Binder design against an archaeal citrate lyase acyl carrier protein

Target sequence: MPDEKLVKEGVAGTDKKMDLIVTIFPGKGGIEVEVEGKDVEFFGEDIKRVTAETLKEMGIENAKVKIVERSPLDFTIRARVRAAALRAMGVEE

Starting minibinder: SNLTPEEKAKVEPIKGKLKRAFEEAMKKFAGADAEFLMLAGSLLKMIEKRLDKGISLEKIIDLLKEFREDVDPAMQEVLDSFIAILQ

Predicted complex (target, then binder):
């Protein structure tokens, strides 16, 4: 499938405790996720997995994602990824 | 990384108590909406993952206290029950 869904950079979230900042860019060759933050040593792979799952559920097959996390719950990760993706699609501000 | 058998033996009773506290909260707040259930379940999972990684009880408690600052009284009660188990 062509990767026309993402048309610009989309950003969501905050640097507050229990939150994360998600930045999503159009990408090629699949979903690429980079994670930095407080818990990356232990939970970086879990955060990448939840991020990729959320994007795939939205029908996004190609993206570059940068995350700065401060111990988010999976629920929060999904919410911020969805919001950033909608913004990257040009659907939401 | 992986816990030793001795470390796992210490963690498993704590996880049992946490799961029981979660179940009691679900009974007490049986009328709660799906968002409450999801958040409470996510908090339980977050604690269990940290226990499995060997993160200290003190660090887990500190994290729960941060969550407590931003949630409603019903969820604060759930968090307080989890904190009490970890103390």
């Amino acid at each position: 499938m062509p990767d026309e869904k993402l048309v610009k950079e989309g950003v969501a979230g905050t640097d507050k405790k229990m939150d994360l900042i998600v930045t999503i860019f159009p990408g090629k060759g699949g979903i690429e996720v980079e994670v930095e933050g407080k818990d990356v040593e232990f939970f970086g792979e879990d955060i990448k997995r939840v991020t990729a799952e959320t994007l795939k559920e939205m029908g996004i097959e190609n993206a570059k994602v940068k995350i700065v996390e401060r111990s988010p719950l999976d629920f929060t990760i999904r919410a911020r990824v969805r919001a950033a993706a909608l913004r990257a699609m040009g659907v939401e501000e | 990384s992986n816990l030793t058998p001795e470390e796992k033996a210490k963690v498993e009773p704590i996880k049992g108590k946490l799961k029981r506290a979660f179940e009691e909260a679900m009974k007490k707040f049986a009328g709660a909406d799906a968002e409450f259930l999801m958040l409470a379940g996510s908090l339980l999972k977050m604690i269990e993952k940290r226990l499995d990684k060997g993160i200290s009880l003190e660090k887990i408690i500190d994290l729960l206290k941060e969550f407590r600052e931003d949630v409603d009284p019903a969820m604060q009660e759930v968090l307080d029950s989890f904190i009490a188990i970890l103390q």

All structures and binding effects here are computed, and only experiments could confirm them.

The first mutant changes binder glutamate 66 to asparagine and glutamate 69 to leucine. Predicted binding is essentially unchanged. In the binder's third helix, Glu66 lies against target Lys17 and Glu69 forms a salt bridge with it; their neutral replacements only graze it. The pose shifts, and new contacts elsewhere may compensate. The starting design remains the parent.

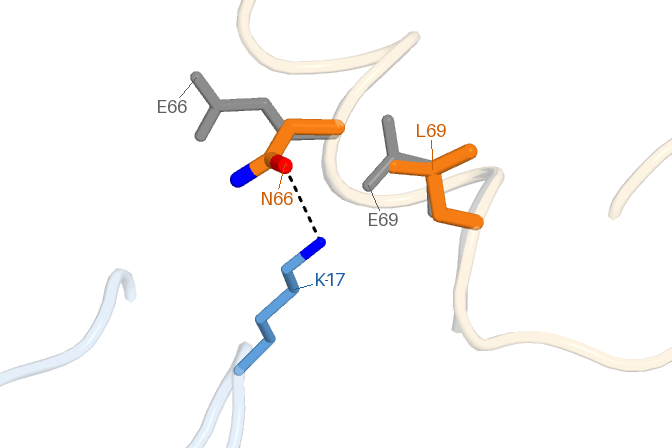
Glutamate 66 to asparagine and glutamate 69 to leucine near target Lys17, with old side chains gray (overlaid on the new pose), new ones orange and target residues blue. The close-ups each come from a single predicted structure, whose polar contacts are dashed; the text goes by what most predictions agree on, which may be fewer bonds.

Swapping methionine 38 to leucine, in the second helix, is predicted to improve binding. Both side chains rest against target Phe75, but leucine is less flexible and may lose less freedom on binding. This mutant becomes the parent.

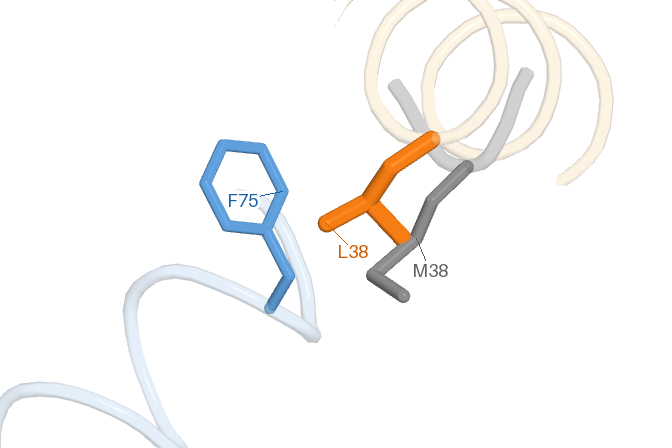
Methionine 38 to leucine, with target Phe75.

With leucine 63 to isoleucine and phenylalanine 67 to leucine, predicted binding is much weaker. In the parent, both residues touch target Met18, and Phe67 also reaches target Leu73. The mutant cannot be placed reliably. Its side chains are still hydrophobic, so shape and size probably matter here.

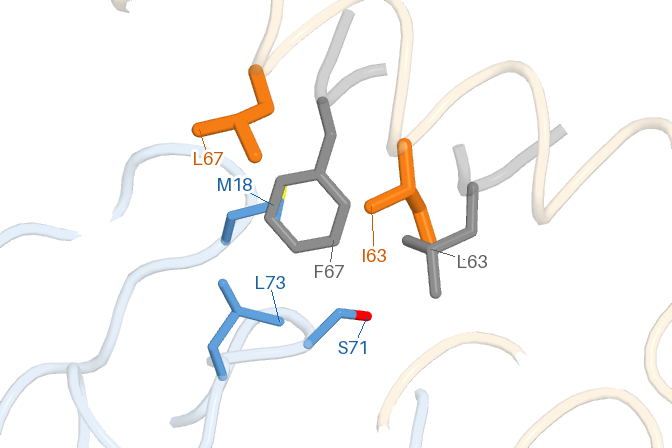
Leucine 63 to isoleucine and phenylalanine 67 to leucine, with target Met18, Ser71 and Leu73.

Changing leucine 63 to serine and glutamate 69 to alanine leaves the mutant far behind in the prediction, with no dependable pose. Small, polar serine is a poor substitute against target Met18, and alanine cannot pair with target Lys17. Since Glu69 was replaced earlier without harm, losing Leu63 is the likelier cause.

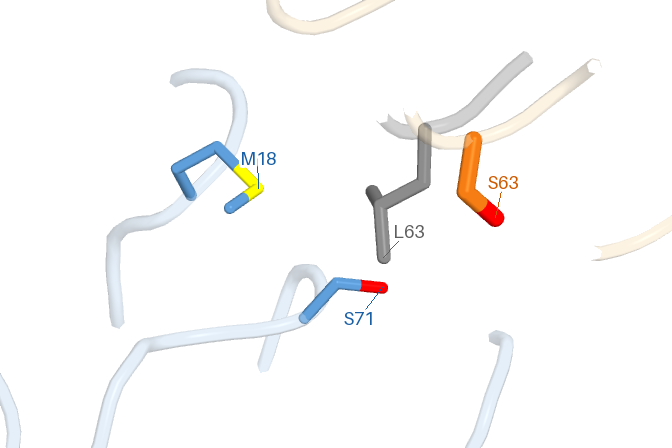
Leucine 63 to serine, with target Met18 and Ser71.

Glutamate 35 to methionine, together with phenylalanine 67 to tyrosine, gives what is expected to be a stronger binder. Tyrosine keeps the ring against target Met18 and Leu73, and its hydroxyl adds a hydrogen bond to the backbone of target Ser71. Position 35 has no consistent contact before or after, though either swap could contribute. Both pass into the new parent.

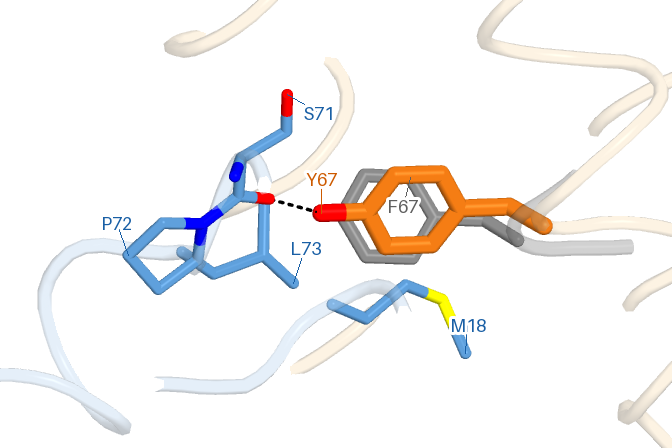
Phenylalanine 67 to tyrosine, with target Met18, Ser71, Pro72 and Leu73.

The pairing of arginine 50 to leucine with tyrosine 67 to tryptophan is predicted to impair binding. Leu50 still touches target Phe43 but cannot keep arginine's salt bridge to target Asp39. The larger Trp67 retains target Met18 but trades Leu73 for Phe43 and hydrogen-bonds to Ser71. The pose shifts, drawing binder Lys49, Lys53 and Ile55 off Phe43, which may explain the loss.

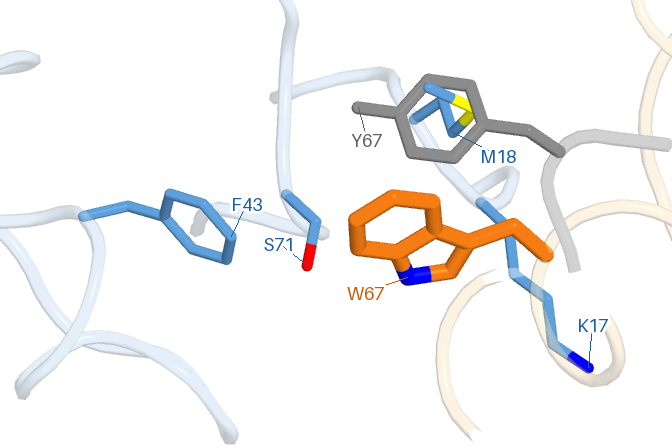
Tyrosine 67 to tryptophan, the old binder overlaid on the new pose, with target Lys17, Met18, Phe43 and Ser71.

A mutant carrying leucine 43 to alanine and lysine 53 to valine is expected to be a much weaker binder. Binder Leu43 sits against target Leu73, which alanine's methyl group hardly reaches. Val53 keeps lysine's contact with target Phe43 and adds Phe42, so suspicion falls mainly on the gap at binder position 43.

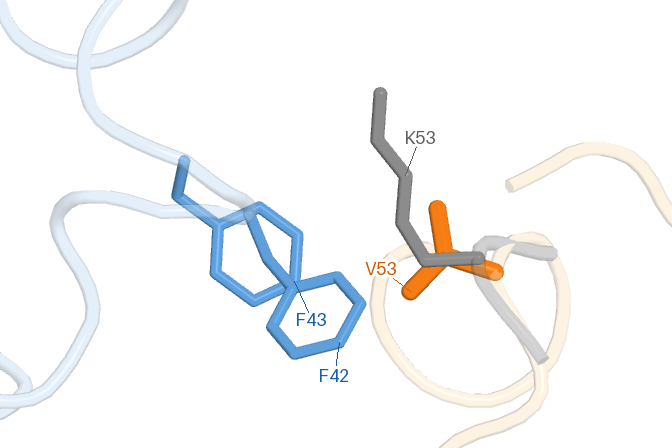
Lysine 53 to valine, with target Phe42 and Phe43.

After serine 42 to phenylalanine and isoleucine 55 to tryptophan, predicted binding is far weaker. Binder Ser42 fits against target Leu73 and Phe75, while Ile55, in a loop, meets target Phe42 and Phe43. No reliable pose emerges for the mutant, perhaps because one or both rings are too bulky.

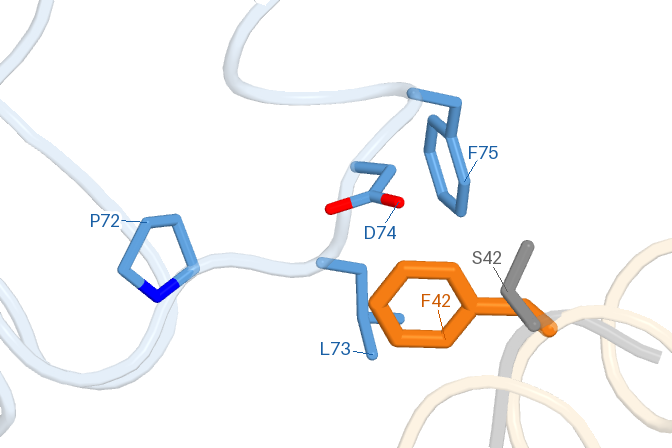
Serine 42 to phenylalanine, overlaid on the parent's pose, with target Pro72, Leu73, Asp74 and Phe75.

Combining arginine 50 to methionine with lysine 53 to phenylalanine comes out about level in the prediction. Both positions move from target Phe43 to Phe42, and the salt bridge to target Asp39 disappears. Binder Met46 and Leu63 now reach Phe43, so fresh hydrophobic packing may offset the lost charge pair. The parent stays.

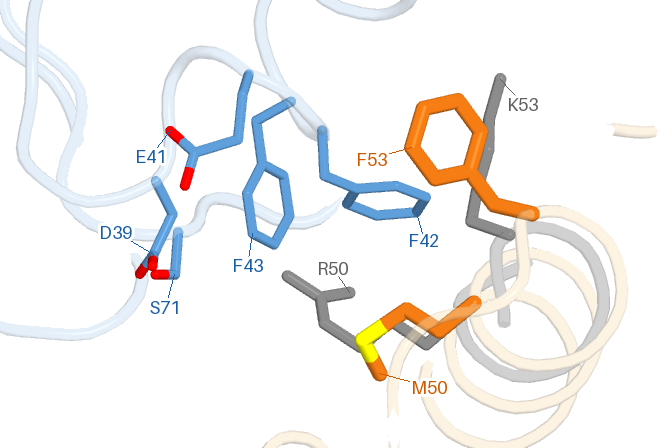
Arginine 50 to methionine and lysine 53 to phenylalanine, with target Asp39, Glu41, Phe42, Phe43 and Ser71.

Leucine 39 to phenylalanine plus glutamate 69 to lysine comes out behind in the prediction. Position 39 leaves target Phe75 for Leu73. Lys69 loses glutamate's salt bridge to target Lys17, and neighboring binder Asp70 loses its own. Repulsion between the lysines is a plausible contributor.

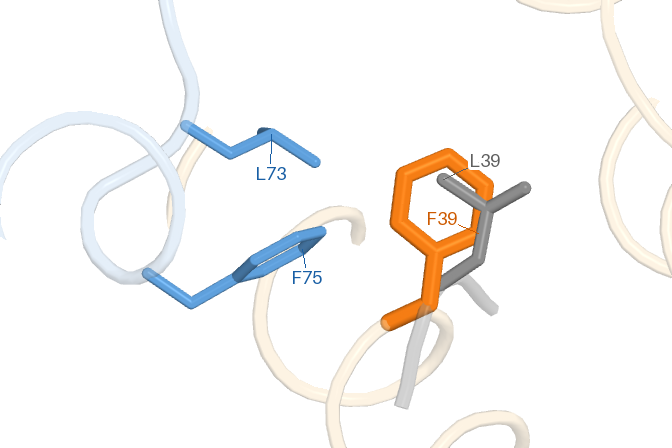
Leucine 39 to phenylalanine, with target Leu73 and Phe75.

Predicted binding is weaker with lysine 49 to arginine and tyrosine 67 to glutamine. Arginine reproduces lysine's contacts, touching target Phe43 and pairing with Asp74 near the like-charged target Arg49. Glutamine keeps target Met18 but loses Leu73 and the bond to Ser71, and salt bridges to target Lys17 also disappear. The missing aromatic ring seems the likelier cause.

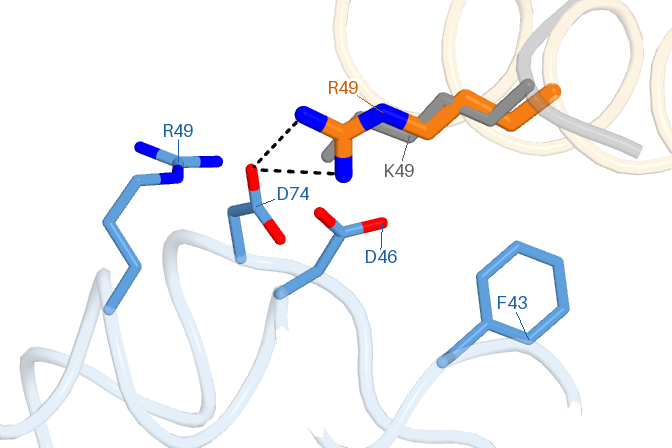
Lysine 49 to arginine, with target Phe43, Asp46, Arg49 and Asp74.

The swaps glycine 41 to lysine and methionine 46 to phenylalanine are predicted to improve binding greatly. Where binder Met46 touches only target Leu73, the broad ring spans Met18, Ser71, Pro72 and Leu73, probably filling the site better. Position 41 makes no lasting contact either way, although lysine may stabilize the helix. Binder Ser42 gains a hydrogen bond to the backbone of target Phe75, Met35 reaches that residue too, and Tyr67 loses its bond to target Ser71. This mutant is the new parent.

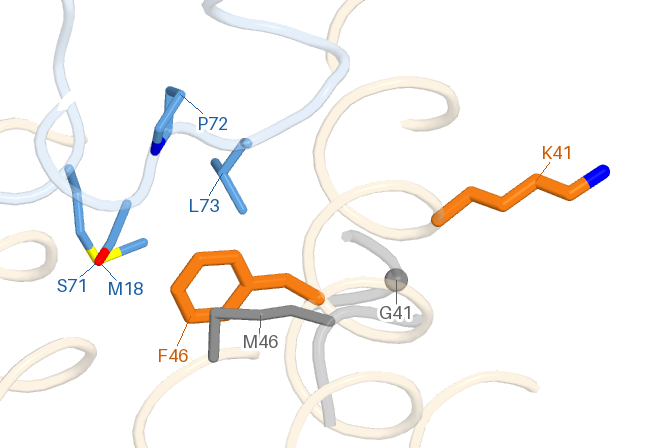
Glycine 41 to lysine and methionine 46 to phenylalanine, with target Met18, Ser71, Pro72 and Leu73.

Shortening isoleucine 55 to valine makes little difference to predicted binding. The contact with target Phe43 fades, suggesting that it contributes little. The parent keeps isoleucine.

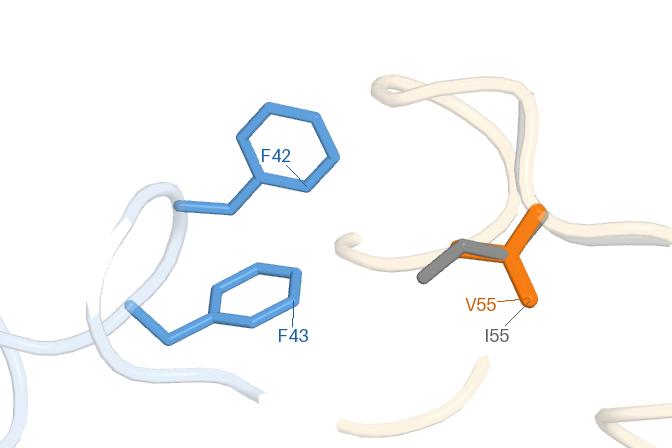
Isoleucine 55 to valine, with target Phe42 and Phe43.

With serine 1 to arginine and arginine 50 to tyrosine, the mutant comes out far behind in the prediction. The binder's first residue loses a marginal contact with target Phe42. Tyr50 stays on target Phe43 without arginine's bridge to Asp39. An earlier mutant tolerated losing that bridge, so disturbed packing may matter more: binder Phe46 leaves target Pro72, and binder Leu63 leaves target Met18.

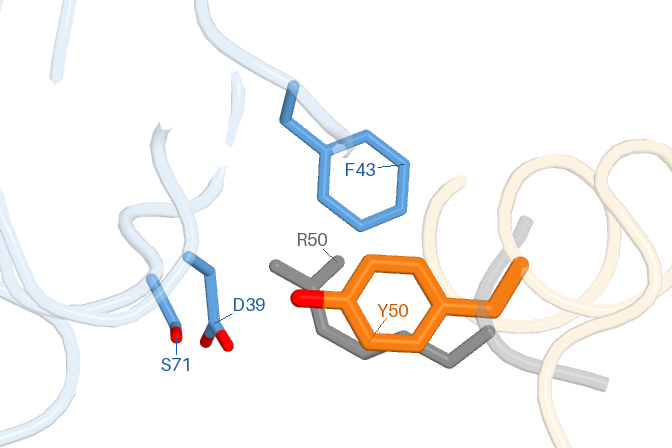
Arginine 50 to tyrosine, with target Asp39, Phe43 and Ser71.

Leucine 43 to tryptophan with arginine 50 to asparagine is expected to give a far weaker binder. Trp43 extends beyond target Leu73 to Met18, while short Asn50 loses target Asp39 and scarcely meets Phe43. The pose shifts and binder Phe46 comes off target Met18, so tryptophan may be crowding its neighbor.

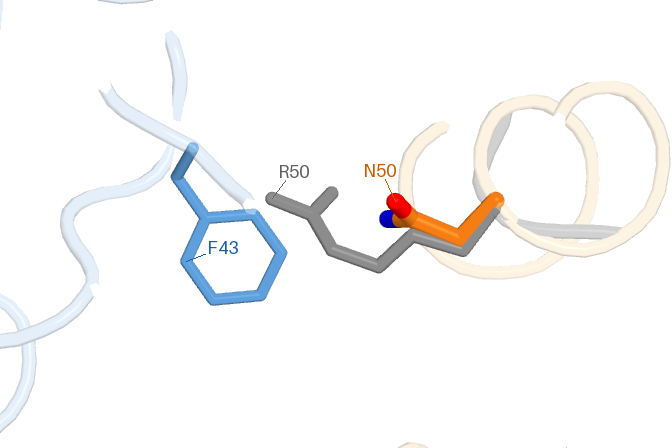
Arginine 50 to asparagine, the old binder overlaid on the new pose, with target Phe43.

When leucine 39 changes to glutamate and glutamate 66 to serine, predicted binding is stronger. Position 39 stays against target Phe75, and position 66 against target Lys17. Binder Asp62 gains a salt bridge to Lys17, which may help, but the contacts do not clearly explain the gain. Both swaps are kept.

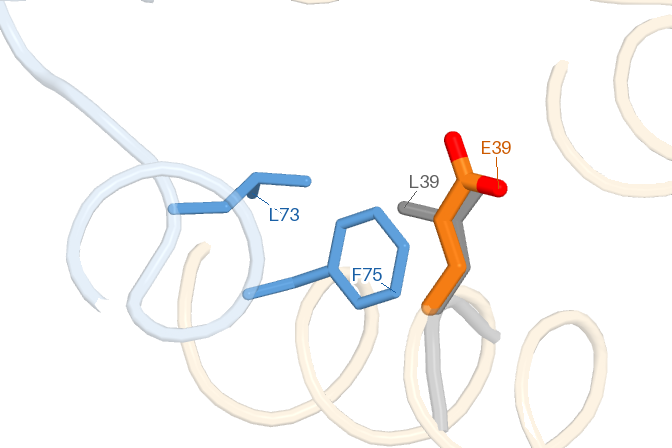
Leucine 39 to glutamate, with target Leu73 and Phe75.

That mutant is the best design overall, with a confidently modelled interface and predicted binding far stronger than at the start. It carries Met35, Leu38, Glu39, Lys41, Phe46, Ser66 and Tyr67.

Final sequence: SNLTPEEKAKVEPIKGKLKRAFEEAMKKFAGADAMFLLEAKSLLKFIEKRLDKGISLEKIIDLLKSYREDVDPAMQEVLDSFIAILQ

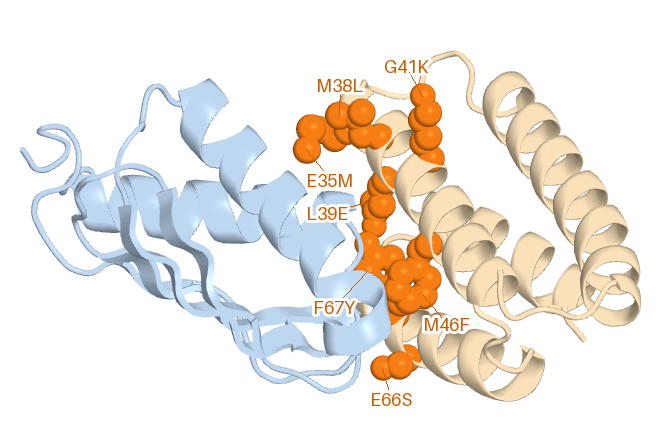
The final complex, target pale blue and binder pale orange, with side chains that differ from the start as orange spheres.

The predictions favor closely fitted hydrophobic packing on target Met18 and the loop from Ser71 to Leu73. On the binder, this means phenylalanine at 46, tyrosine at 67, and leucine at 43 and 63, although these assignments rest on paired swaps. Against target Phe75, they favor leucine at binder position 38, beside Met35, Glu39 and a small Ser42 that bonds to the target's backbone.

Around this core, long basic side chains at binder positions 49 and 50 lie against target Phe43 while pairing with Asp74 and Asp39, and an acidic residue such as binder Asp62 suits target Lys17. Individual salt bridges appear more replaceable than the core packing. The predictions argue against resizing or reshaping binder Leu43 and Leu63, removing or enlarging the ring at 67, adding bulky rings at 42 and 55 together, and placing positive charge beside target Lys17.